# Editing a nanobody against a four helix bundle protein

The target is a four helix bundle protein: MTTINKFEKLEIWQEAQLLAKEIHLISKETELKTNFRFKEQIKSSSGSMMDNIAEGFETDGNIEFGQFLSIAKGSVGKCRSQIYRLYDYEYISEDKFVELKNKYENLSDRIIKNFIAYLNKKDFKGTNFQ

The starting nanobody, numbered sequentially rather than by an antibody scheme: QVQLVESGGGLVQAGGSLRLSCAASGSISGIIFMGWYRQAPGKQRELVAAILSSGKLMYGDFVKGRFTISRGNAKNTVYLQMNSLSVEDTAVYYCAAFAKDASGRDRLYWGQGTQVTVSS

The predicted pose of the binder on its target:
Amino acid sequence: MTTINKFEKLEIWQEAQLLAKEIHLISKETELKTNFRFKEQIKSSSGSMMDNIAEGFETDGNIEFGQFLSIAKGSVGKCRSQIYRLYDYEYISEDKFVELKNKYENLSDRIIKNFIAYLNKKDFKGTNFQ
Amino acid sequence: QVQLVESGGGLVQAGGSLRLSCAASGSISGIIFMGWYRQAPGKQRELVAAILSSGKLMYGDFVKGRFTISRGNAKNTVYLQMNSLSVEDTAVYYCAAFAKDASGRDRLYWGQGTQVTVSS
């Protein structure tokens, strides 16, 4: 059994970090670099995924953690929608589109799985359920 | 508002089976997951099984293939089929749902719990 005591060890945070890095590289290396408004929108969404996962982990309480993870899940959905725009505008290949779409879909489910697992270990002890 | 109503608990002999049901009443929307947790006296509440809106399943490690979670046709109902029960499965079983409230915020709902008692 693995104990997670730092958000950097959370697989969902690590995946969000890798995806945010991919978005950063796309924003520098493709025609997205000249679409300034869309570029800033997608970088904001990808950063929000990471940050809300981290903030949720640091928050004490089921309700607060759930809210931050719900915001993170929303950002994943927004990024997944934006991936379609990257493909439709021909900024990325079909292969890259399928890859990123699948990664964001999987991340959305894993965020919820982490919340389900969190309800076991952390908050029931910290909220005085007797 | 949303209420979770469990049924199907009771007393059963070791090796036996029970089927738990949970239905969400009221105006529930945006269900992210529904599932079952249990709590035995003096122990922490632990995940038994969950089903995500995507259809993906989670089970607690102690389940070891003995329990099956499923969703009813109405999607606001979940079942837990519990087979090969042992004394260690004695606990209060709680239904849980994570879904949107009337204001659109995600909220965790808990049922009142149903007692499962396994006798040797």

Every structure and binding outcome here is a computed prediction, not a measurement.

Candidate 1. Under F33M, predicted binding to the target is far worse than for the starting design, our first incumbent. The binder's F33, in the CDR1 loop, rests its ring against F115 and I116 on a target helix. Methionine is also hydrophobic, yet the variant has no reliable docking position, which suggests that a flexible chain is a poor substitute for a broad, rigid ring here.

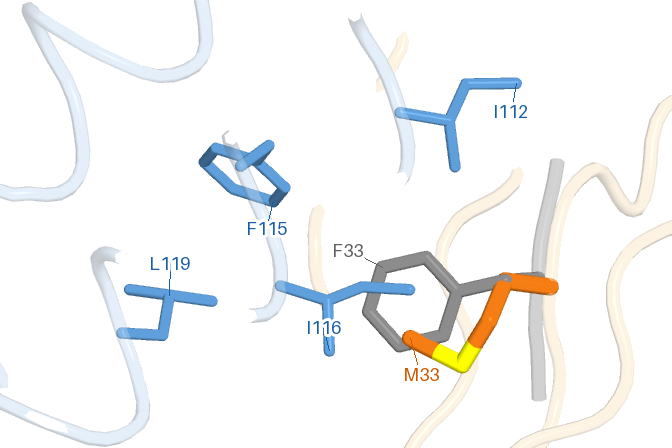
F33M beside target I112, F115, I116 and L119, with the old side chain in gray, the new one in orange and target residues in blue. The close-ups each come from a single predicted structure, whose polar contacts are dashed; the discussion ignores those that don't recur across predictions.

Candidate 2. The sequence containing L108Q is predicted to bind far more loosely than the incumbent. In CDR3, the binder's L108 meets target L119, leucine against leucine. Glutamine leaves the binding geometry uncertain, probably because its polar amide would have to shed water to sit on that greasy surface.

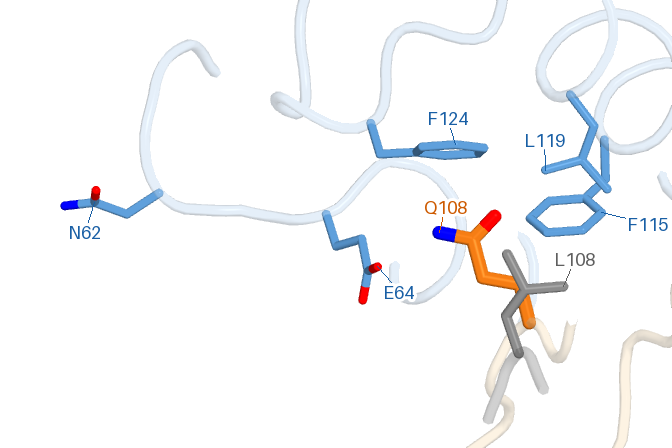
L108Q, with target residues including F115, L119 and F124.

Candidate 3. Honestly, the F33G mutant looks like a big step backward in predicted binding. Glycine removes the CDR1 side chain that covers target F115 and I116, and no convincing complex forms. Together with the methionine result, this points to a need for the ring's size and shape.

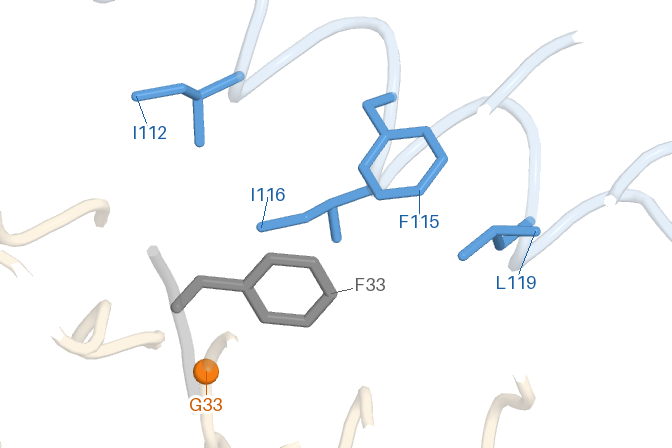
F33G near target I112, F115, I116 and L119.

Candidate 4. Under L52N, modelled binding is much worse. The binder's L52, in CDR2, lies against target I112, K113 and I116, while the asparagine variant cannot be placed with confidence. The two side chains are roughly similar in size, so the likely problem is a polar group facing isoleucines.

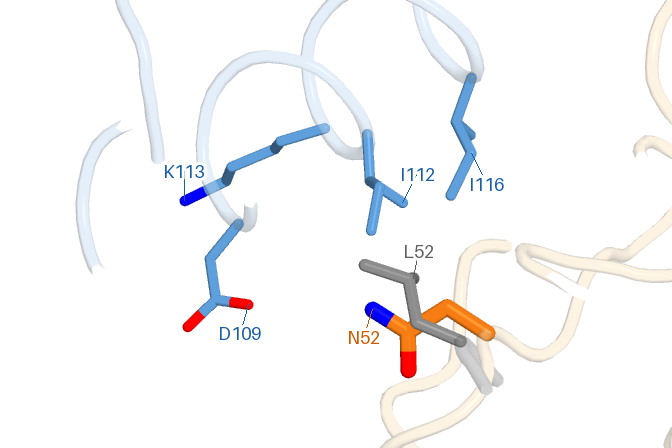
L52N alongside target D109, I112, K113 and I116.

Candidate 5. The sequence containing F98L is expected to bind more loosely, so the starting design remains the incumbent. F98 in the binder's CDR3 contacts target G66 and F115. Glycine leaves room on a helix surface for a flat ring, and the smaller, branched leucine may fill that space poorly. The variant offers no dependable structure to check this against.

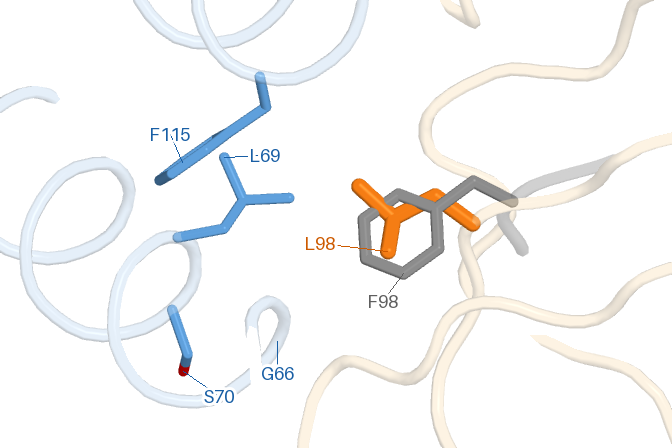
F98L with target G66, L69, S70 and F115.

Candidate 6. The D106T mutant looks like an improvement in predicted binding, and it becomes the incumbent. At this CDR3 position, aspartate and threonine both make a backbone hydrogen bond to target Q67, and both press against and hydrogen bond to target S70. The contacts therefore don't explain the gain. One possibility is that a neutral side chain costs less to partly bury than a charged one.

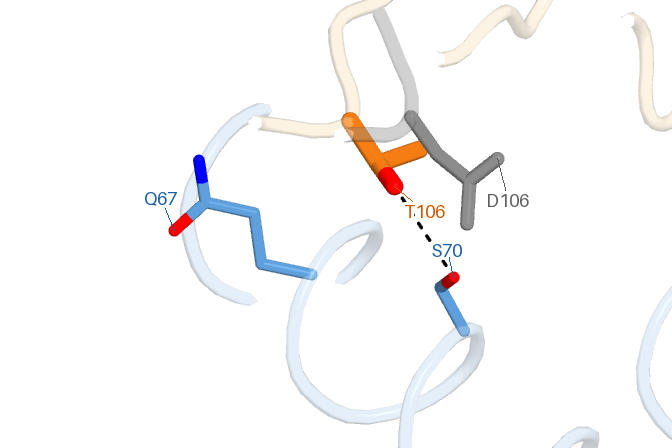
D106T next to target Q67 and S70.

Candidate 7. Under A50G, computed binding is far worse than for the new incumbent. The binder's A50, in CDR2, only grazes target I116, yet without its methyl group the nanobody finds no clear placement. So light a contact hardly explains the loss. Glycine may instead loosen the backbone or leave a gap among the neighboring binder side chains.

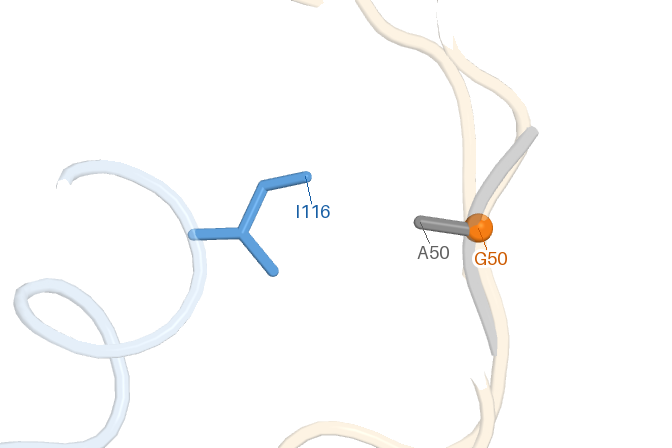
A50G laid onto the incumbent's pose, near target I116.

Candidate 8. The sequence containing M58D is predicted to bind more tightly, and the edit joins D106T in the incumbent. M58 in CDR2 leans on target K113 and I116, whereas aspartate just brushes them. The binder's F33 also loses its contact with target F115, so packing doesn't account for the gain. A negative charge near the target's K113 might help, although no salt bridge appears.

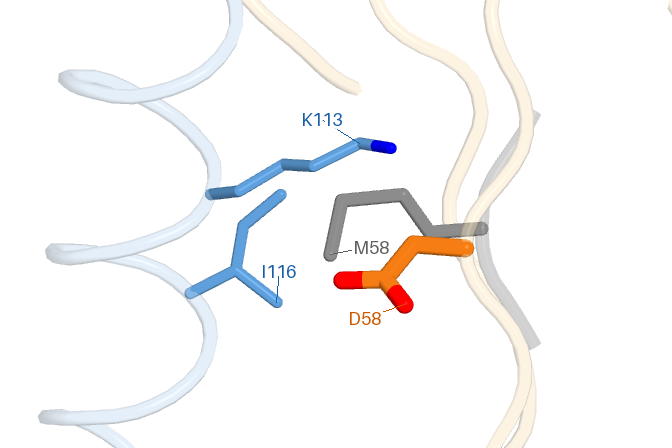
M58D beside target K113 and I116.

Candidate 9. Honestly, the F98W mutant looks like a step forward in modelled binding, and the incumbent takes on this edit too. Tryptophan keeps the CDR3 contacts with target G66 and F115 and extends to L69, S70 and I112. Nearby, the binder's L108 gains a contact with target F115. The larger ring system plausibly does a better job of spanning these two helical stretches.

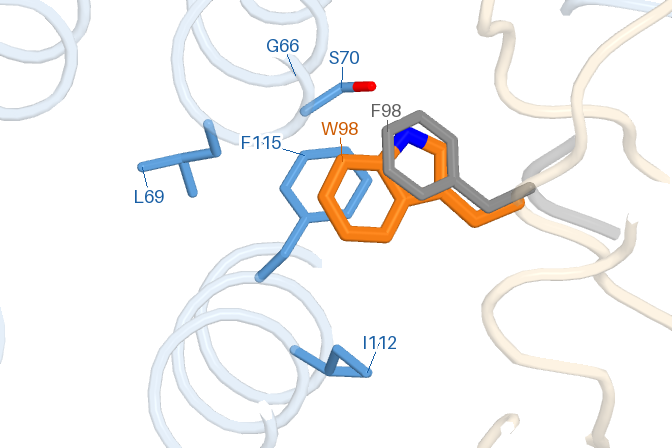
F98W among target G66, L69, S70, I112 and F115.

Candidate 10. Under K56S, predicted binding is essentially unaffected, and the incumbent keeps its lysine. K56 in CDR2 lies against target D109 and forms a salt bridge with it. Serine replaces this with a hydrogen bond to the same residue, so a neutral polar partner seems to serve about as well as a positive one.

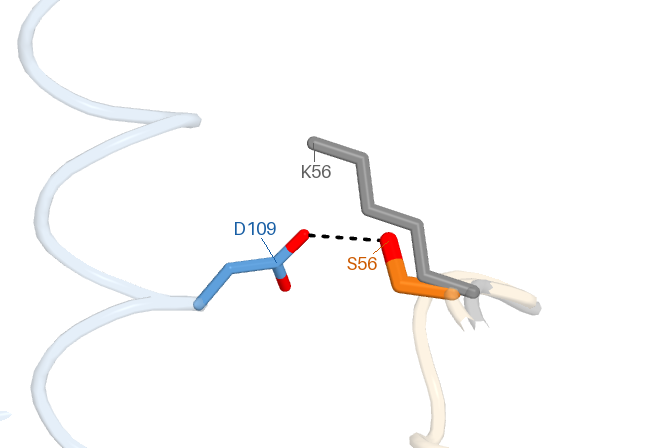
K56S with target D109.

Candidate 11. The sequence containing I32Y is expected to bind about as tightly as the incumbent, and the edit is not kept. I32 in CDR1 touches target K73 and I112. Tyrosine preserves those contacts and adds packing and a hydrogen bond to target S70. The additions bring no clear benefit, perhaps because the new hydrogen bond merely replaces one with water.

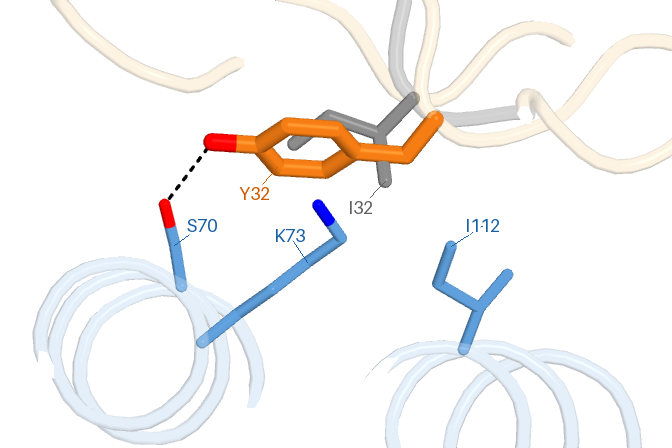
I32Y near target S70, K73 and I112.

Candidate 12. The S54M mutant looks like a major setback for predicted binding. In the incumbent, S54 in CDR2 hydrogen bonds to target D109, but methionine yields no trustworthy complex. It both removes the hydroxyl and puts nonpolar bulk beside a charged group, and either change could be responsible.

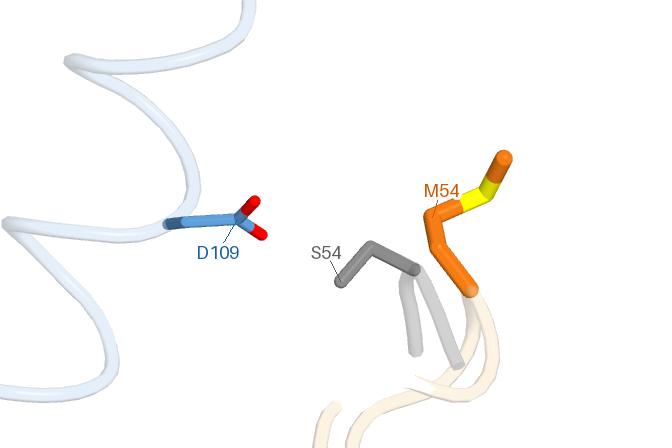
S54M laid onto the incumbent's pose, beside target D109.

Candidate 13. Under T106D, modelled binding is far worse. The binder's T106 hydrogen bonds to target Q67 and S70, and restoring the original aspartate leaves the nanobody without a well-defined position on the target. This agrees with candidate 6 in direction, but the effect is larger. Aspartate may be harder to accommodate now that M58D and F98W are present, though neither edit can be singled out.

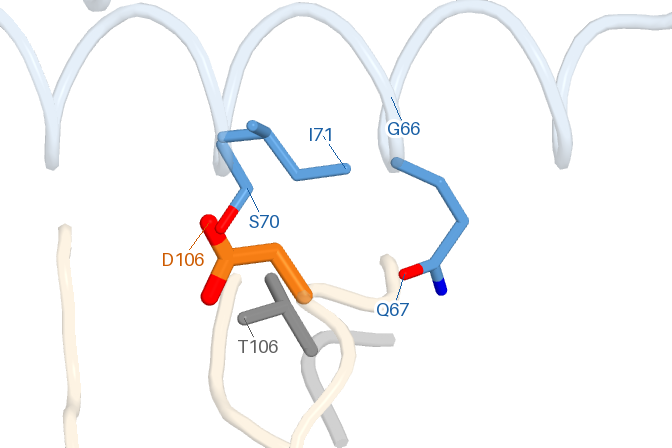
T106D laid onto the incumbent's pose, with target G66, Q67, S70 and I71.

Candidate 14. The sequence containing W98L is predicted to bind much more loosely. The binder's W98 reaches across target G66, L69, S70, I112 and F115, and with leucine there is no credible bound arrangement. Leucine now trails both aromatic residues at this position, consistent with a patch that rewards a wide, flat side chain.

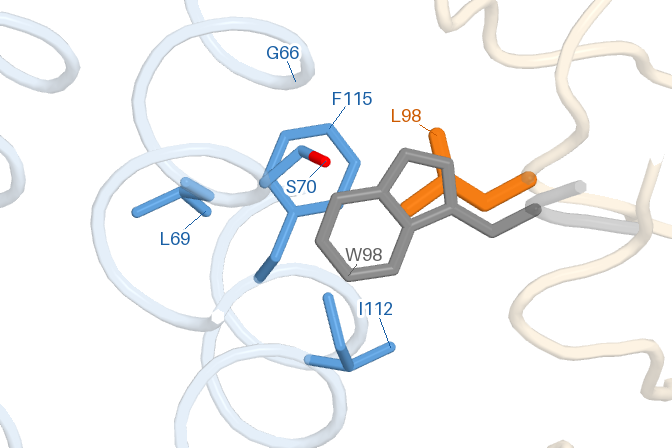
W98L among target G66, L69, S70, I112 and F115.

Candidate 15. Honestly, the W98Q mutant looks like a long step backward in computed binding. It gives up the same tryptophan contacts, and its docking is also unresolved. Glutamine can donate a hydrogen bond as tryptophan can, but it lacks the large aromatic face, which appears to be what matters.

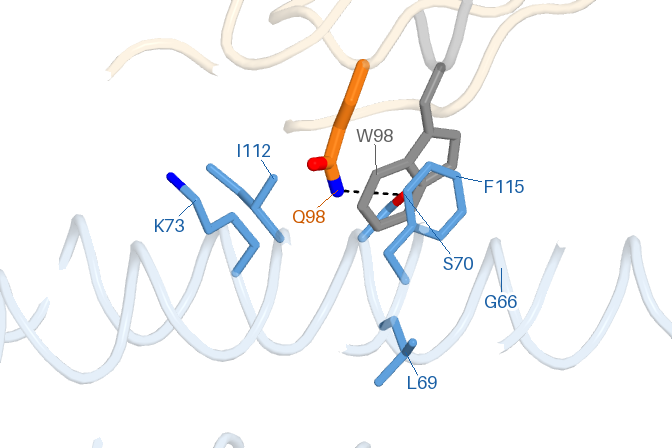
W98Q with target G66, L69, S70, K73, I112 and F115.

Candidate 16. Under T106A, predicted binding is about the same, so threonine stays. Alanine loses the hydrogen bonds to target Q67 and S70 and makes only glancing contact with them. Aspartate can make those bonds yet trails threonine, while alanine keeps pace without them. The benefit at binder position 106 therefore probably comes from removing the negative charge.

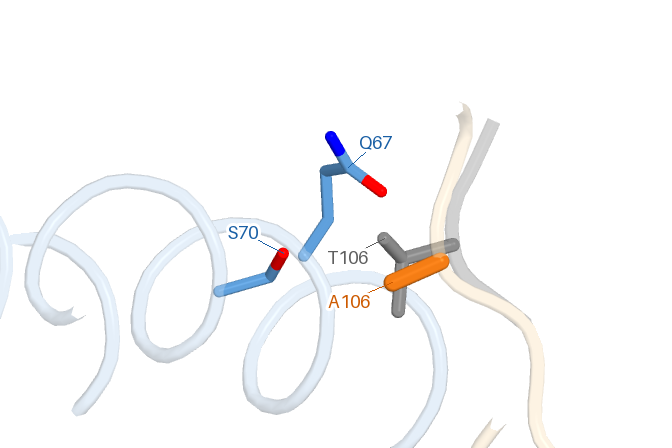
T106A next to target Q67 and S70.

The best design overall is candidate 9, which carries M58D, F98W and D106T: QVQLVESGGGLVQAGGSLRLSCAASGSISGIIFMGWYRQAPGKQRELVAAILSSGKLDYGDFVKGRFTISRGNAKNTVYLQMNSLSVEDTAVYYCAAWAKDASGRTRLYWGQGTQVTVSS

It is predicted to bind far better than the starting nanobody, with moderate confidence in the modelled interface.

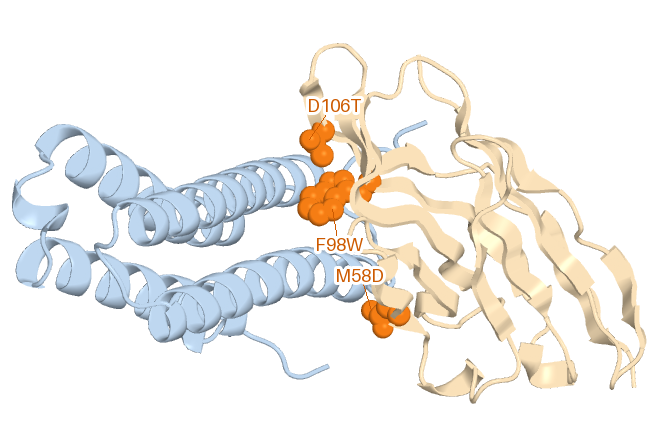
The whole final complex, with the target in pale blue, the binder in pale orange and the side chains that differ from the start as orange spheres.

So what does this target want? The predictions favor hydrophobic coverage of its helical face at I112, F115, I116 and L119. On the binder, that means phenylalanine at 33, leucines at 52 and 108, and a large aromatic at 98, where tryptophan also reaches target G66, L69 and S70. The binder's framework adds contacts through Y37, R45, L47 and W110, along the target stretch from I116 to N128, although no candidate tests their importance.

At the polar contacts, the predictions favor serine at binder position 54 and either lysine or serine at 56, both facing target D109. They prefer a small, neutral residue at 106, and aspartate over methionine at 58. They argue against glycine at 33 or 50, methionine at 33 or 54, polar amides at 52, 98 or 108, leucine at 98, and aspartate at 106.